# Substitutions in a minibinder directed at a DUF2491 domain-containing protein

Target, DUF2491 domain-containing protein: MFGKLFGRKDQPSGPALPIIRNVTIGRTVVLDPLAWRRLGAETKFALDRDTLEITAQGLIQLNDGAFVHRFYTEDEILFQVVSDDREGQKANDFTVFVPWASEYPADRTDHELWSQRLRSRTFQPEGLPAYTRLWFGDEAEQQDPVTLWEDVYYARDAQTPDRRLFQTVMLFHRDLLDGDGRELLLALTLEPEDSKDVSHETMIGLPLSVGEFRA

Starting binder: GPLSVTIFGKRRTVLLAERYSEDLDPSDATPLTFDPDDDSDENRRNLKLLRVLRRNIRAIADAEPDNPPKIRVDGTTYAVRLFGDKVVVAKV

Structure prediction before any mutation:
């Protein structure tokens, strides 16, 4: 065998965890802070640093064949990339999400109320303004959310996921600066495969253009 | 071992108090702990409290002075108070 001169990796022959626009576990994503600072006091998105140290990677294959690549910091800031391909060569959507709220419901009634909120035209988290449904538009009074499985890896060379997370998810938004800016709200039910505990989560999102980040 | 969380750039030991009061004192609270080999409901609750606390930091930052932040785990509401290098989670 001709050692590393021929580029052979130490990984097994199965597909490697993809690297997306140079982002992978152990890399730093550098953000342009003007992306949120230009939004001023209207935005609820806040981040007191412009670098994201990636410690975990999630992979989602959507039913329509698109892929969602999620890169997490230790404190659960999320850099998300949507792409038509697994390798991210056709990446078309970039977002940073910061956690807003998390809770574990008391009972089935709390869970059913949350499920109804995910289906609604509007959504107002505690302490935030109202947001309007973005996915599937806001014409329907009720809209089923997206369901998906996320495979989460804690090491770049992992062969199998460290966790699998079932999620029921809806994306909401609001306009800022009279339409010159946007703020997103991700709302979801989180159901880890290895737990009976279900949580309700919200994250505030900032859409990014390609020029507003680098890795 | 004792659990901690970073809130506003400072690592804080998490303490649990059995009852919220206006004169809450961290010396009367006990460290929140987690043992991965313990399958008790209390141990699971402690991990949930830590996770919720970590993800609610921004809502905690936006709380009004006269309305202390609240977090909710399995139907129990806890008020959150900061005391220097400690954060106390107290049942309401």
């Amino acid at each position: 065998m001709f050692g590393k001169l021929f580029g052979r990796k130490d990984q097994p022959s199965g597909p490697a965890l993809p690297i997306i626009r140079n982002v992978t576990i152990g890399r730093t994503v550098v953000l342009d802070p003007l992306a949120w600072r230009r939004l001023g006091a209207e935005t609820k998105f806040a981040l007191d640093r412009d670098t994201l140290e990636i410690t975990a990677q999630g992979l989602i294959q959507l039913n329509d064949g698109a892929f969602v690549h999620r890169f997490y910091t230790e404190d659960e800031i999320l850099f998300q990339v949507v792409s038509d391909d697994r390798e991210g060569q056709k990446a078309n959507d970039f977002t940073v999400f910061v956690p807003w709220a998390s809770e574990y419901p008391a009972d089935r009634t709390d869970h059913e109320l949350w499920s109804q909120r995910l289906r609604s035209r509007t959504f107002q988290p505690e302490g935030l303004p109202a947001y309007t449904r973005l996915w599937f538009g806001d014409e329907a009074e009720q809209q089923d959310p997206v369901t998906l499985w996320e495979d989460v890896y804690y090491a770049r060379d992992a062969q199998t996921p460290d966790r699998r997370l079932f999620q029921t998810v809806m994306l909401f938004h609001r306009d800022l600066l009279d339409g010159d800016g946007r703020e997103l709200l991700l709302a979801l039910t989180l159901e880890p495969e290895d737990s009976k505990d279900v949580s309700h989560e919200t994250m505030i999102g900032l859409p990014l253009s390609v020029g507003e980040f680098r890795a | 071992g004792p659990l901690s969380v970073t809130i506003f750039g400072k690592r804080r030991t998490v303490l649990l108090a059995e009852r919220y009061s206006e004169d809450l004192d961290p010396s009367d609270a006990t460290p929140l702990t987690f043992d991965p080999d313990d399958d008790s409901d209390e141990n699971r609750r402690n991990l949930k409290l830590l996770r919720v606390l970590r993800r609610n930091i921004r809502a905690i930052a936006d709380a009004e002075p006269d309305n202390p932040p609240k977090i909710r785990v399995d139907g129990t509401t806890y008020a959150v108070r900061l005391f220097g290098d400690k954060v106390v989670v107290a049942k309401v």

All structures and changes in binding described here are computational predictions, and none has been confirmed by measurement.

Round 1. For the starting binder, the first incumbent, valine 52 to threonine is predicted to hinder binding greatly. Val52, in the binder's first helix, rests against target Ser102 and Tyr104, whereas the variant cannot be placed reliably on the target. Threonine is similar in shape but trades a methyl for a hydroxyl, which suggests that this spot needs a nonpolar group. The incumbent stands.

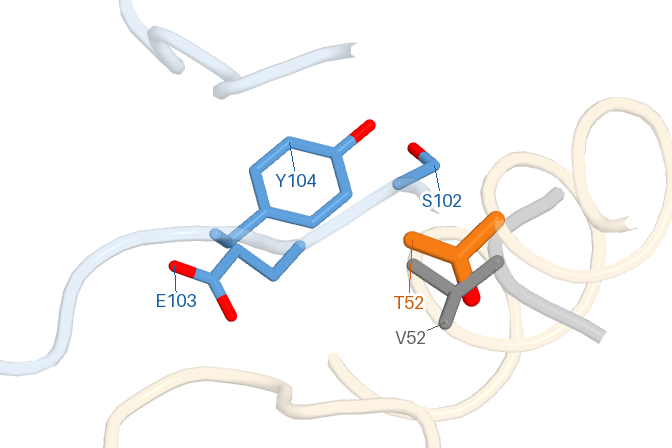
Valine 52 to threonine beside target Ser102, Glu103 and Tyr104, with the old side chain gray, the new one orange and target residues blue. Only one of the repeated predictions is pictured each time, with dashes for its possible hydrogen bonds; a bond that most other predictions lack is treated as absent in the text.

Round 2. Computed for asparagine 56 to serine with alanine 59 to tryptophan: tighter binding. Ser56 keeps the hydrogen bond to the target Ser102 backbone but gives up contact with Ala101. One helical turn along, Trp59 reaches target Trp100, which alanine did not steadily touch, and binder Arg54 gains a salt bridge to target Glu74. Added nonpolar contact is a plausible cause, although neither substitution is tested alone. Both are carried forward.

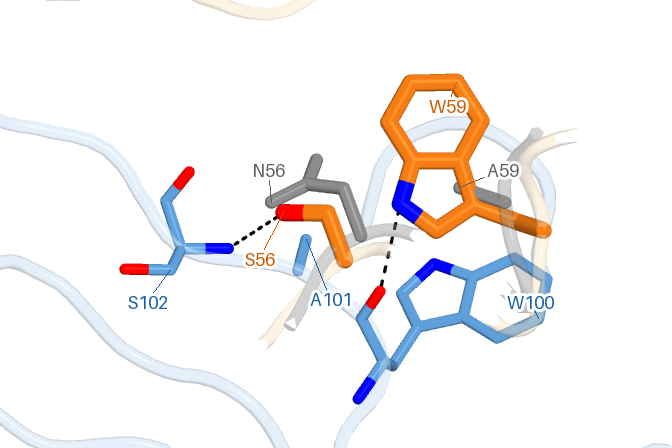
Asparagine 56 to serine and alanine 59 to tryptophan, with target Trp100, Ala101 and Ser102.

Round 3. The binder is altered by arginine 55 to glycine, and its predicted grip loosens sharply. Despite the like charge of target Arg163 nearby, Arg55 forms salt bridges with target Glu76 and Glu201. Glycine only grazes the surface, and binder Arg54 loses its bonds to target Glu74. The acidic pair probably needs a positive partner, and glycine may also destabilize the helix. The incumbent is retained.

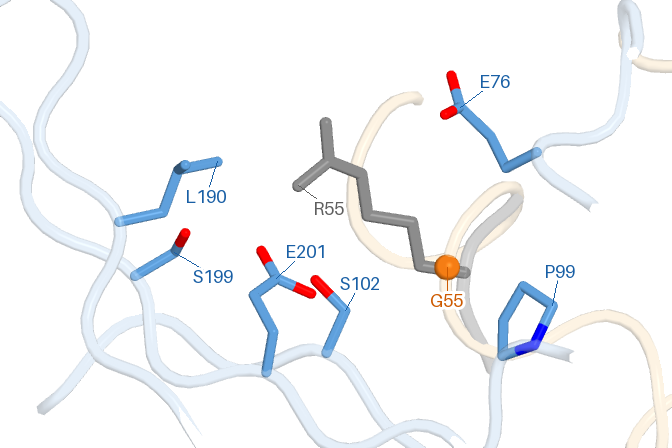
Arginine 55 to glycine, with target Glu76, Pro99, Ser102 and Glu201.

Round 4. Arginine 72 to lysine with valine 73 to isoleucine, in the binder's third strand, is predicted to hinder binding. Lys72 preserves the backbone hydrogen bond with target Tyr104 but not the salt bridge to Glu126, and the link from binder Arg54 to target Glu74 also goes. These losses appear to outweigh the closer fit of Ile73 against Tyr104 and new contacts from binder Thr6 and Gly9. Neither substitution is kept.

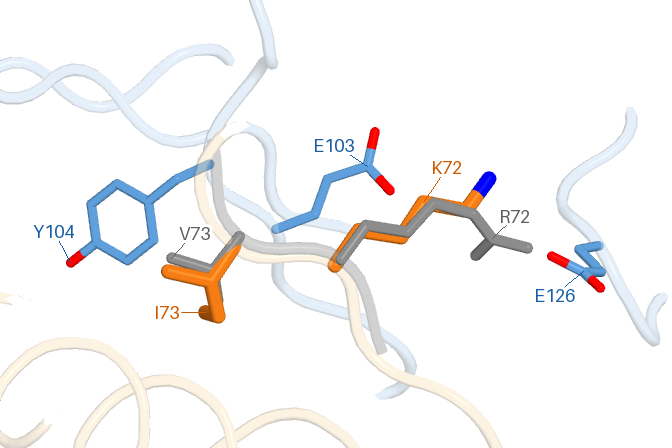
Arginine 72 to lysine and valine 73 to isoleucine, with target Glu103, Tyr104 and Glu126.

Round 5. Computed for tryptophan 59 to leucine with phenylalanine 83 to valine: tighter binding. Leu59 still lies against target Trp100 and adds a backbone hydrogen bond with it, while binder Asp62 now meets Trp100 and pairs with target Lys44. The smaller leucine may let the helix settle closer. Position 83, in the fourth strand, makes no lasting target contact either way, though an indirect contribution is possible. Both enter the incumbent.

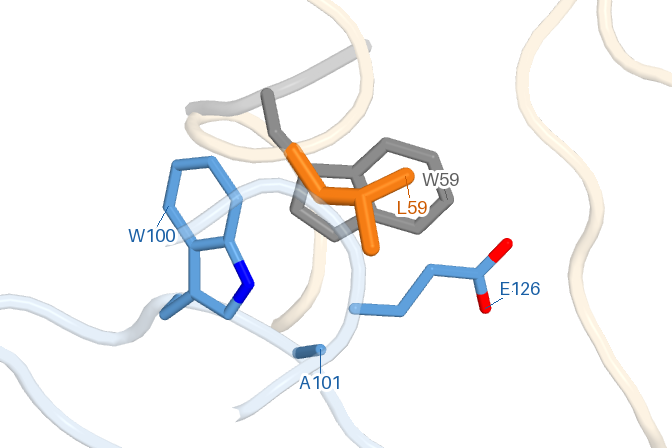
Tryptophan 59 to leucine, with target Trp100, Ala101 and Glu126.

Round 6. The binder is altered by lysine 48 to methionine and arginine 55 to glutamine, and its modelled grip is much looser. Met48 still contacts target Tyr104 but cannot form the salt bridge to Asp197. Gln55 offers target Glu76 a hydrogen bond in place of the ion pairs with Glu76 and Glu201. Binder Arg51 and Arg72 also lose salt bridges. Removing positive charge opposite this acidic surface is the likely cost, and the variant is dropped.

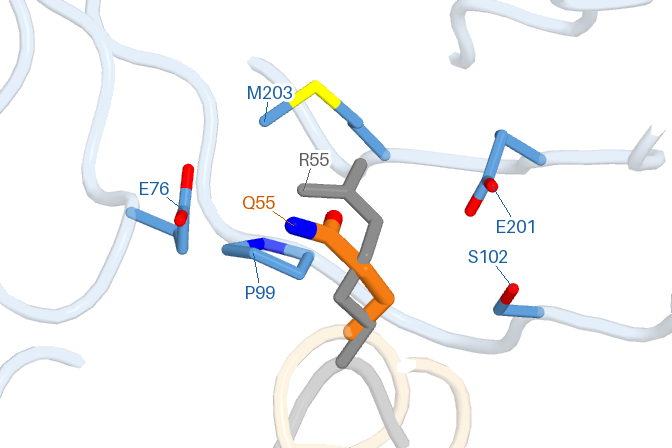
Arginine 55 to glutamine, with target Glu76, Pro99, Ser102 and Glu201.

Round 7. For this binder, glutamate 64 to aspartate is predicted to help binding. Neither side chain at this loop position holds a target contact, so the cause is unclear. Elsewhere, binder Phe8 meets target Ala46, and binder Gly9 and Arg58 hydrogen-bond to target Asp48 and the Pro99 backbone, respectively, while Leu59 loses its backbone bond. The shorter side chain may subtly reposition the binder. Asp64 is carried forward.

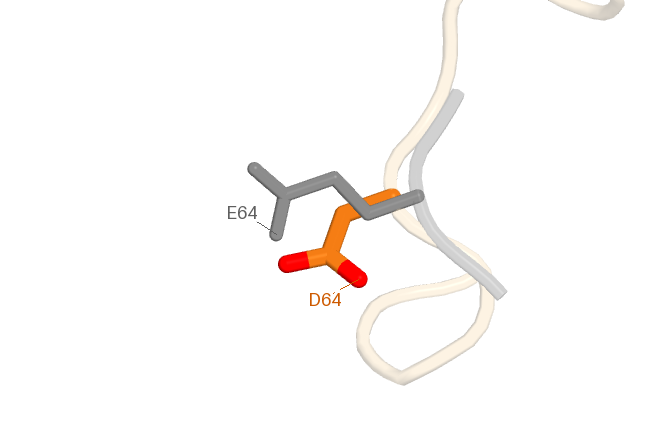
Glutamate 64 to aspartate, with no target residue near enough to be drawn.

Round 8. Computed for valine 52 to leucine with arginine 58 to leucine: much weaker binding. Both leucines touch more of the target, Leu52 adding Glu103 and Leu58 adding Ile204. However, the hydrogen bond from position 58 to the target Ala46 backbone disappears, and binder Arg51 loses its bonds to target Ser102, Tyr104 and Glu201. Broader nonpolar contact apparently cannot replace these polar links. The incumbent stands.

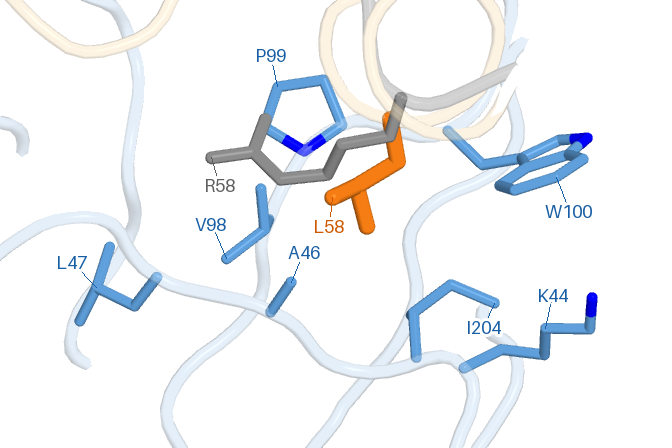
Arginine 58 to leucine, with target Ala46, Val98, Pro99, Trp100 and Ile204.

Round 9. The binder is altered by valine 52 to histidine, and its predicted grip is greatly loosened. No dependable bound arrangement emerges. A larger, polar ring presumably fits poorly where valine nestles against target Ser102 and Tyr104. Val52 stays.

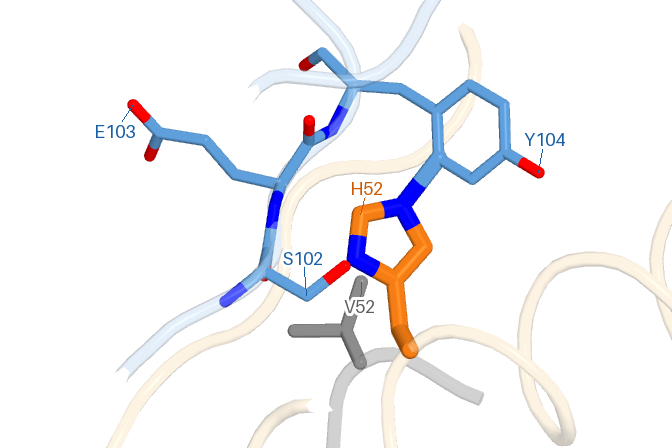
Valine 52 to histidine, with target Ser102, Glu103 and Tyr104.

Round 10. Lysine 48 to serine with valine 52 to isoleucine is predicted to hinder binding severely. The modelled complex is too uncertain for contacts to be read. Serine lacks the reach and charge that lysine brings to target Asp197, and isoleucine may crowd target Tyr104, but the two effects cannot be separated. Both are discarded.

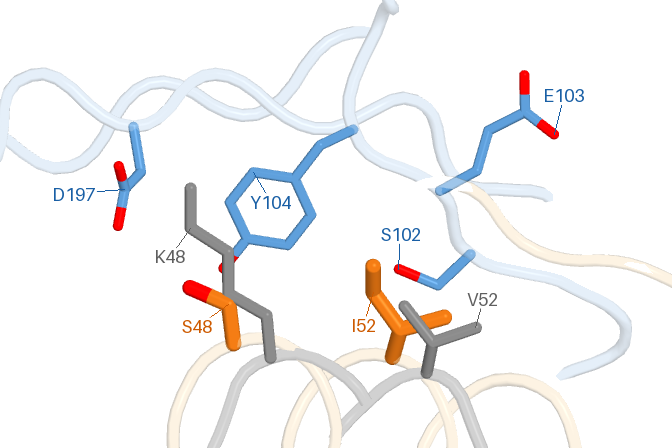
Lysine 48 to serine and valine 52 to isoleucine, with target Ser102, Tyr104 and Asp197.

Round 11. Computed for arginine 51 to methionine with arginine 58 to glutamate: weaker binding. Met51 merely brushes target Tyr104, giving up hydrogen bonds to Ser102 and Tyr104 and the salt bridge to Glu201. Glu58 retains much of the contact with target Ala46, Val98 and Trp100. The contacts therefore point toward position 51, although added negative charge at 58 may also matter. The incumbent is retained.

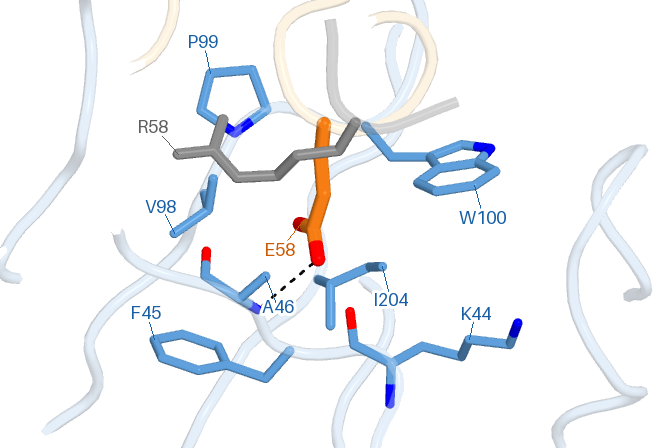
Arginine 58 to glutamate, with target Lys44, Ala46, Val98, Pro99 and Trp100.

Round 12. The binder is altered by lysine 48 to serine and arginine 55 to phenylalanine. Its computed grip is far looser, and its placement on the target is unresolved. Neither new side chain can form the salt bridges that the incumbent makes with target Asp197, Glu76 and Glu201, which may account for the result. Neither is adopted.

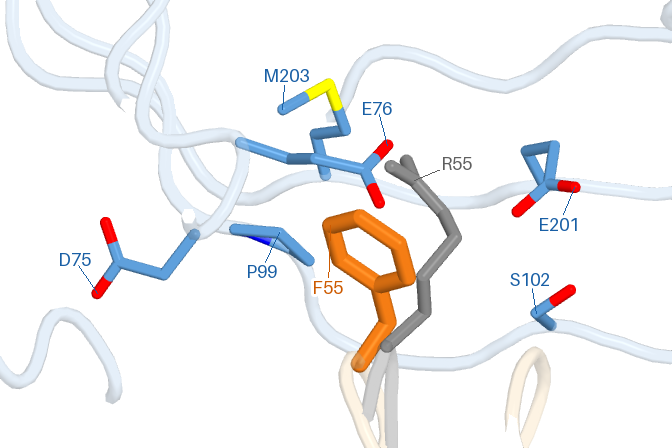
Arginine 55 to phenylalanine, with the variant laid onto the incumbent's pose beside target Glu76, Pro99, Ser102 and Glu201.

Round 13. For this binder, arginine 55 to methionine with glycine 75 to aspartate is predicted to hinder binding greatly. Met55 keeps contact with target Glu76, Pro99 and Ser102 but forms no salt bridge, suggesting that length cannot stand in for charge. Asp75, in a binder loop, only skims target Ala106, whereas glycine also skimmed Tyr104 and Pro105. A new salt bridge from binder Arg72 to target Asp110 does not appear to compensate. The incumbent stands.

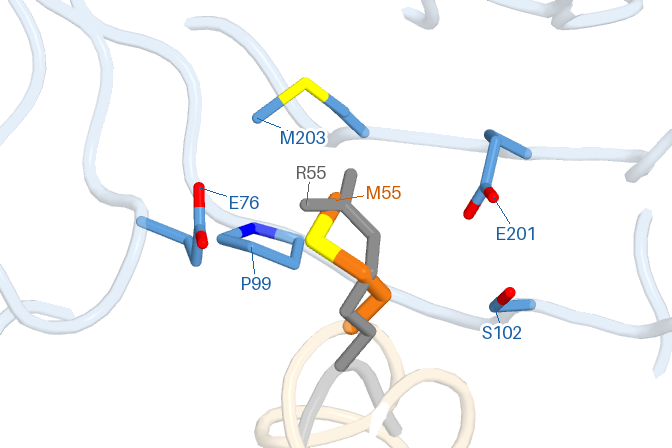
Arginine 55 to methionine, with target Glu76, Pro99, Ser102 and Glu201.

Round 14. Computed for lysine 48 to arginine with asparagine 67 to alanine: much weaker binding. Arg48 preserves the contact with target Tyr104 and the salt bridge to Asp197, and loop position 67 stays out of the interface. Binder Phe8 and Gly9, however, lose their hold on target Ala46 and Asp48. Contacts at the substituted positions do not explain so large a decline, and the variant is set aside.

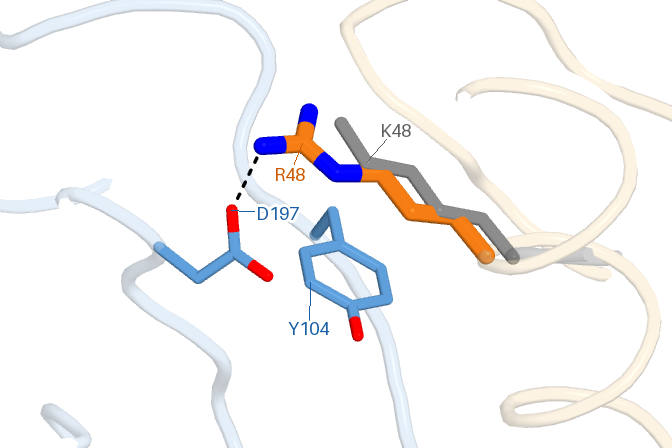
Lysine 48 to arginine, with target Tyr104 and Asp197.

Round 15. The binder is altered by phenylalanine 8 to methionine and aspartate 62 to glutamine, and its predicted grip stays about the same. Met8 and neighboring Gly9 let go of target Ala46 and Asp48. Gln62 still meets target Trp100 but lacks the salt bridge to Lys44. These contacts thus seem dispensable, which also argues against the loop's release as the sole cause in round 14. The incumbent is unchanged.

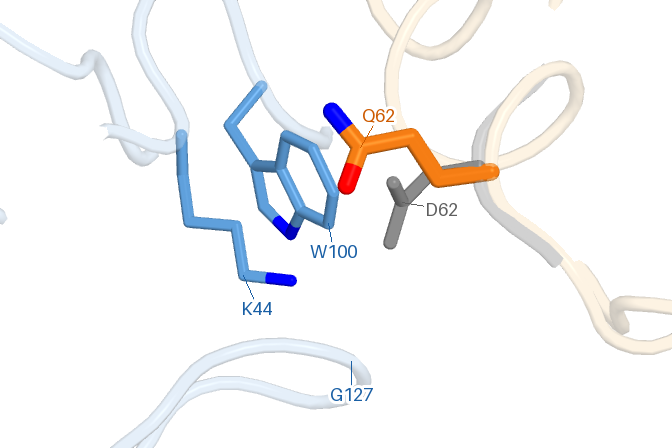
Aspartate 62 to glutamine, with target Lys44, Trp100 and Gly127.

Round 16. Arginine 55 to leucine with serine 56 to asparagine is predicted to hinder binding greatly. Leu55 lies against target Glu76, Pro99 and Ser102 but loses the salt bridges and the backbone bond with Ala101. The restored Asn56 bonds to the target Ser102 backbone as serine does, while binder Phe8 and Gly9 disengage. Lost charge at 55 is the likelier cause, consistent with its other replacements. Neither substitution is kept.

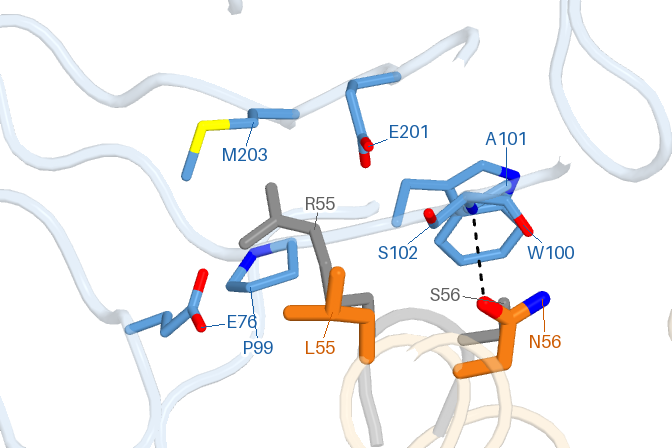
Arginine 55 to leucine and serine 56 to asparagine, with target Glu76, Pro99, Ala101, Ser102 and Glu201.

The best design is the incumbent from round 7, carrying Ser56, Leu59, Asp64 and Val83. It is predicted to bind far better than the starting design, through a confidently modelled interface.

Final binder: GPLSVTIFGKRRTVLLAERYSEDLDPSDATPLTFDPDDDSDENRRNLKLLRVLRRSIRLIADADPDNPPKIRVDGTTYAVRLVGDKVVVAKV

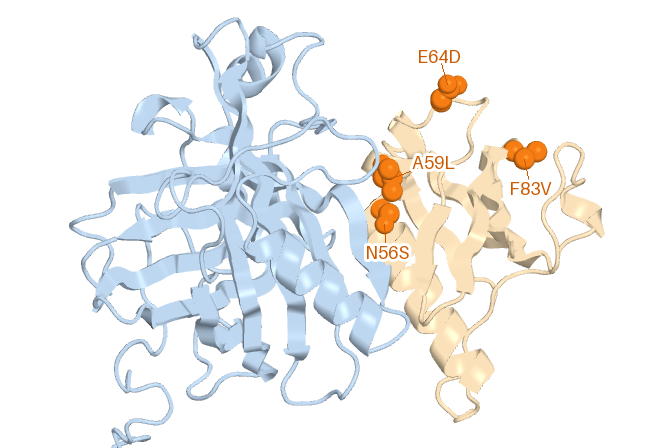
The final complex, with the target pale blue, the binder pale orange and side chains that differ from the start as orange spheres.

The predictions favor a binder helix that lies along the target strand from Val98 to Tyr104 and presents positive side chains to the surrounding acids. Arg55, pairing with target Glu76 and Glu201, has the clearest support, since every variant lacking it fares far worse. Binder Lys48 opposite target Asp197, Arg51 opposite Glu201, and Arg58 bonding to the Ala46 and Pro99 backbones also appear worth keeping, although each is changed only alongside another residue. The same holds for Arg72, which pairs with target Glu103 and Glu126 and, like binder Asp74, makes a backbone bond with Tyr104.

Between the charges, the predictions favor a small nonpolar valine at binder position 52, against target Ser102 and Tyr104. The best design also has a small hydrogen-bonding residue at 56 and leucine at 59 against target Trp100, while positions 8 and 62 seem more tolerant. The changes to avoid are polar or larger side chains at 52 and the exchange of the helix's positive charges for neutral or acidic groups, even where nonpolar contact increases.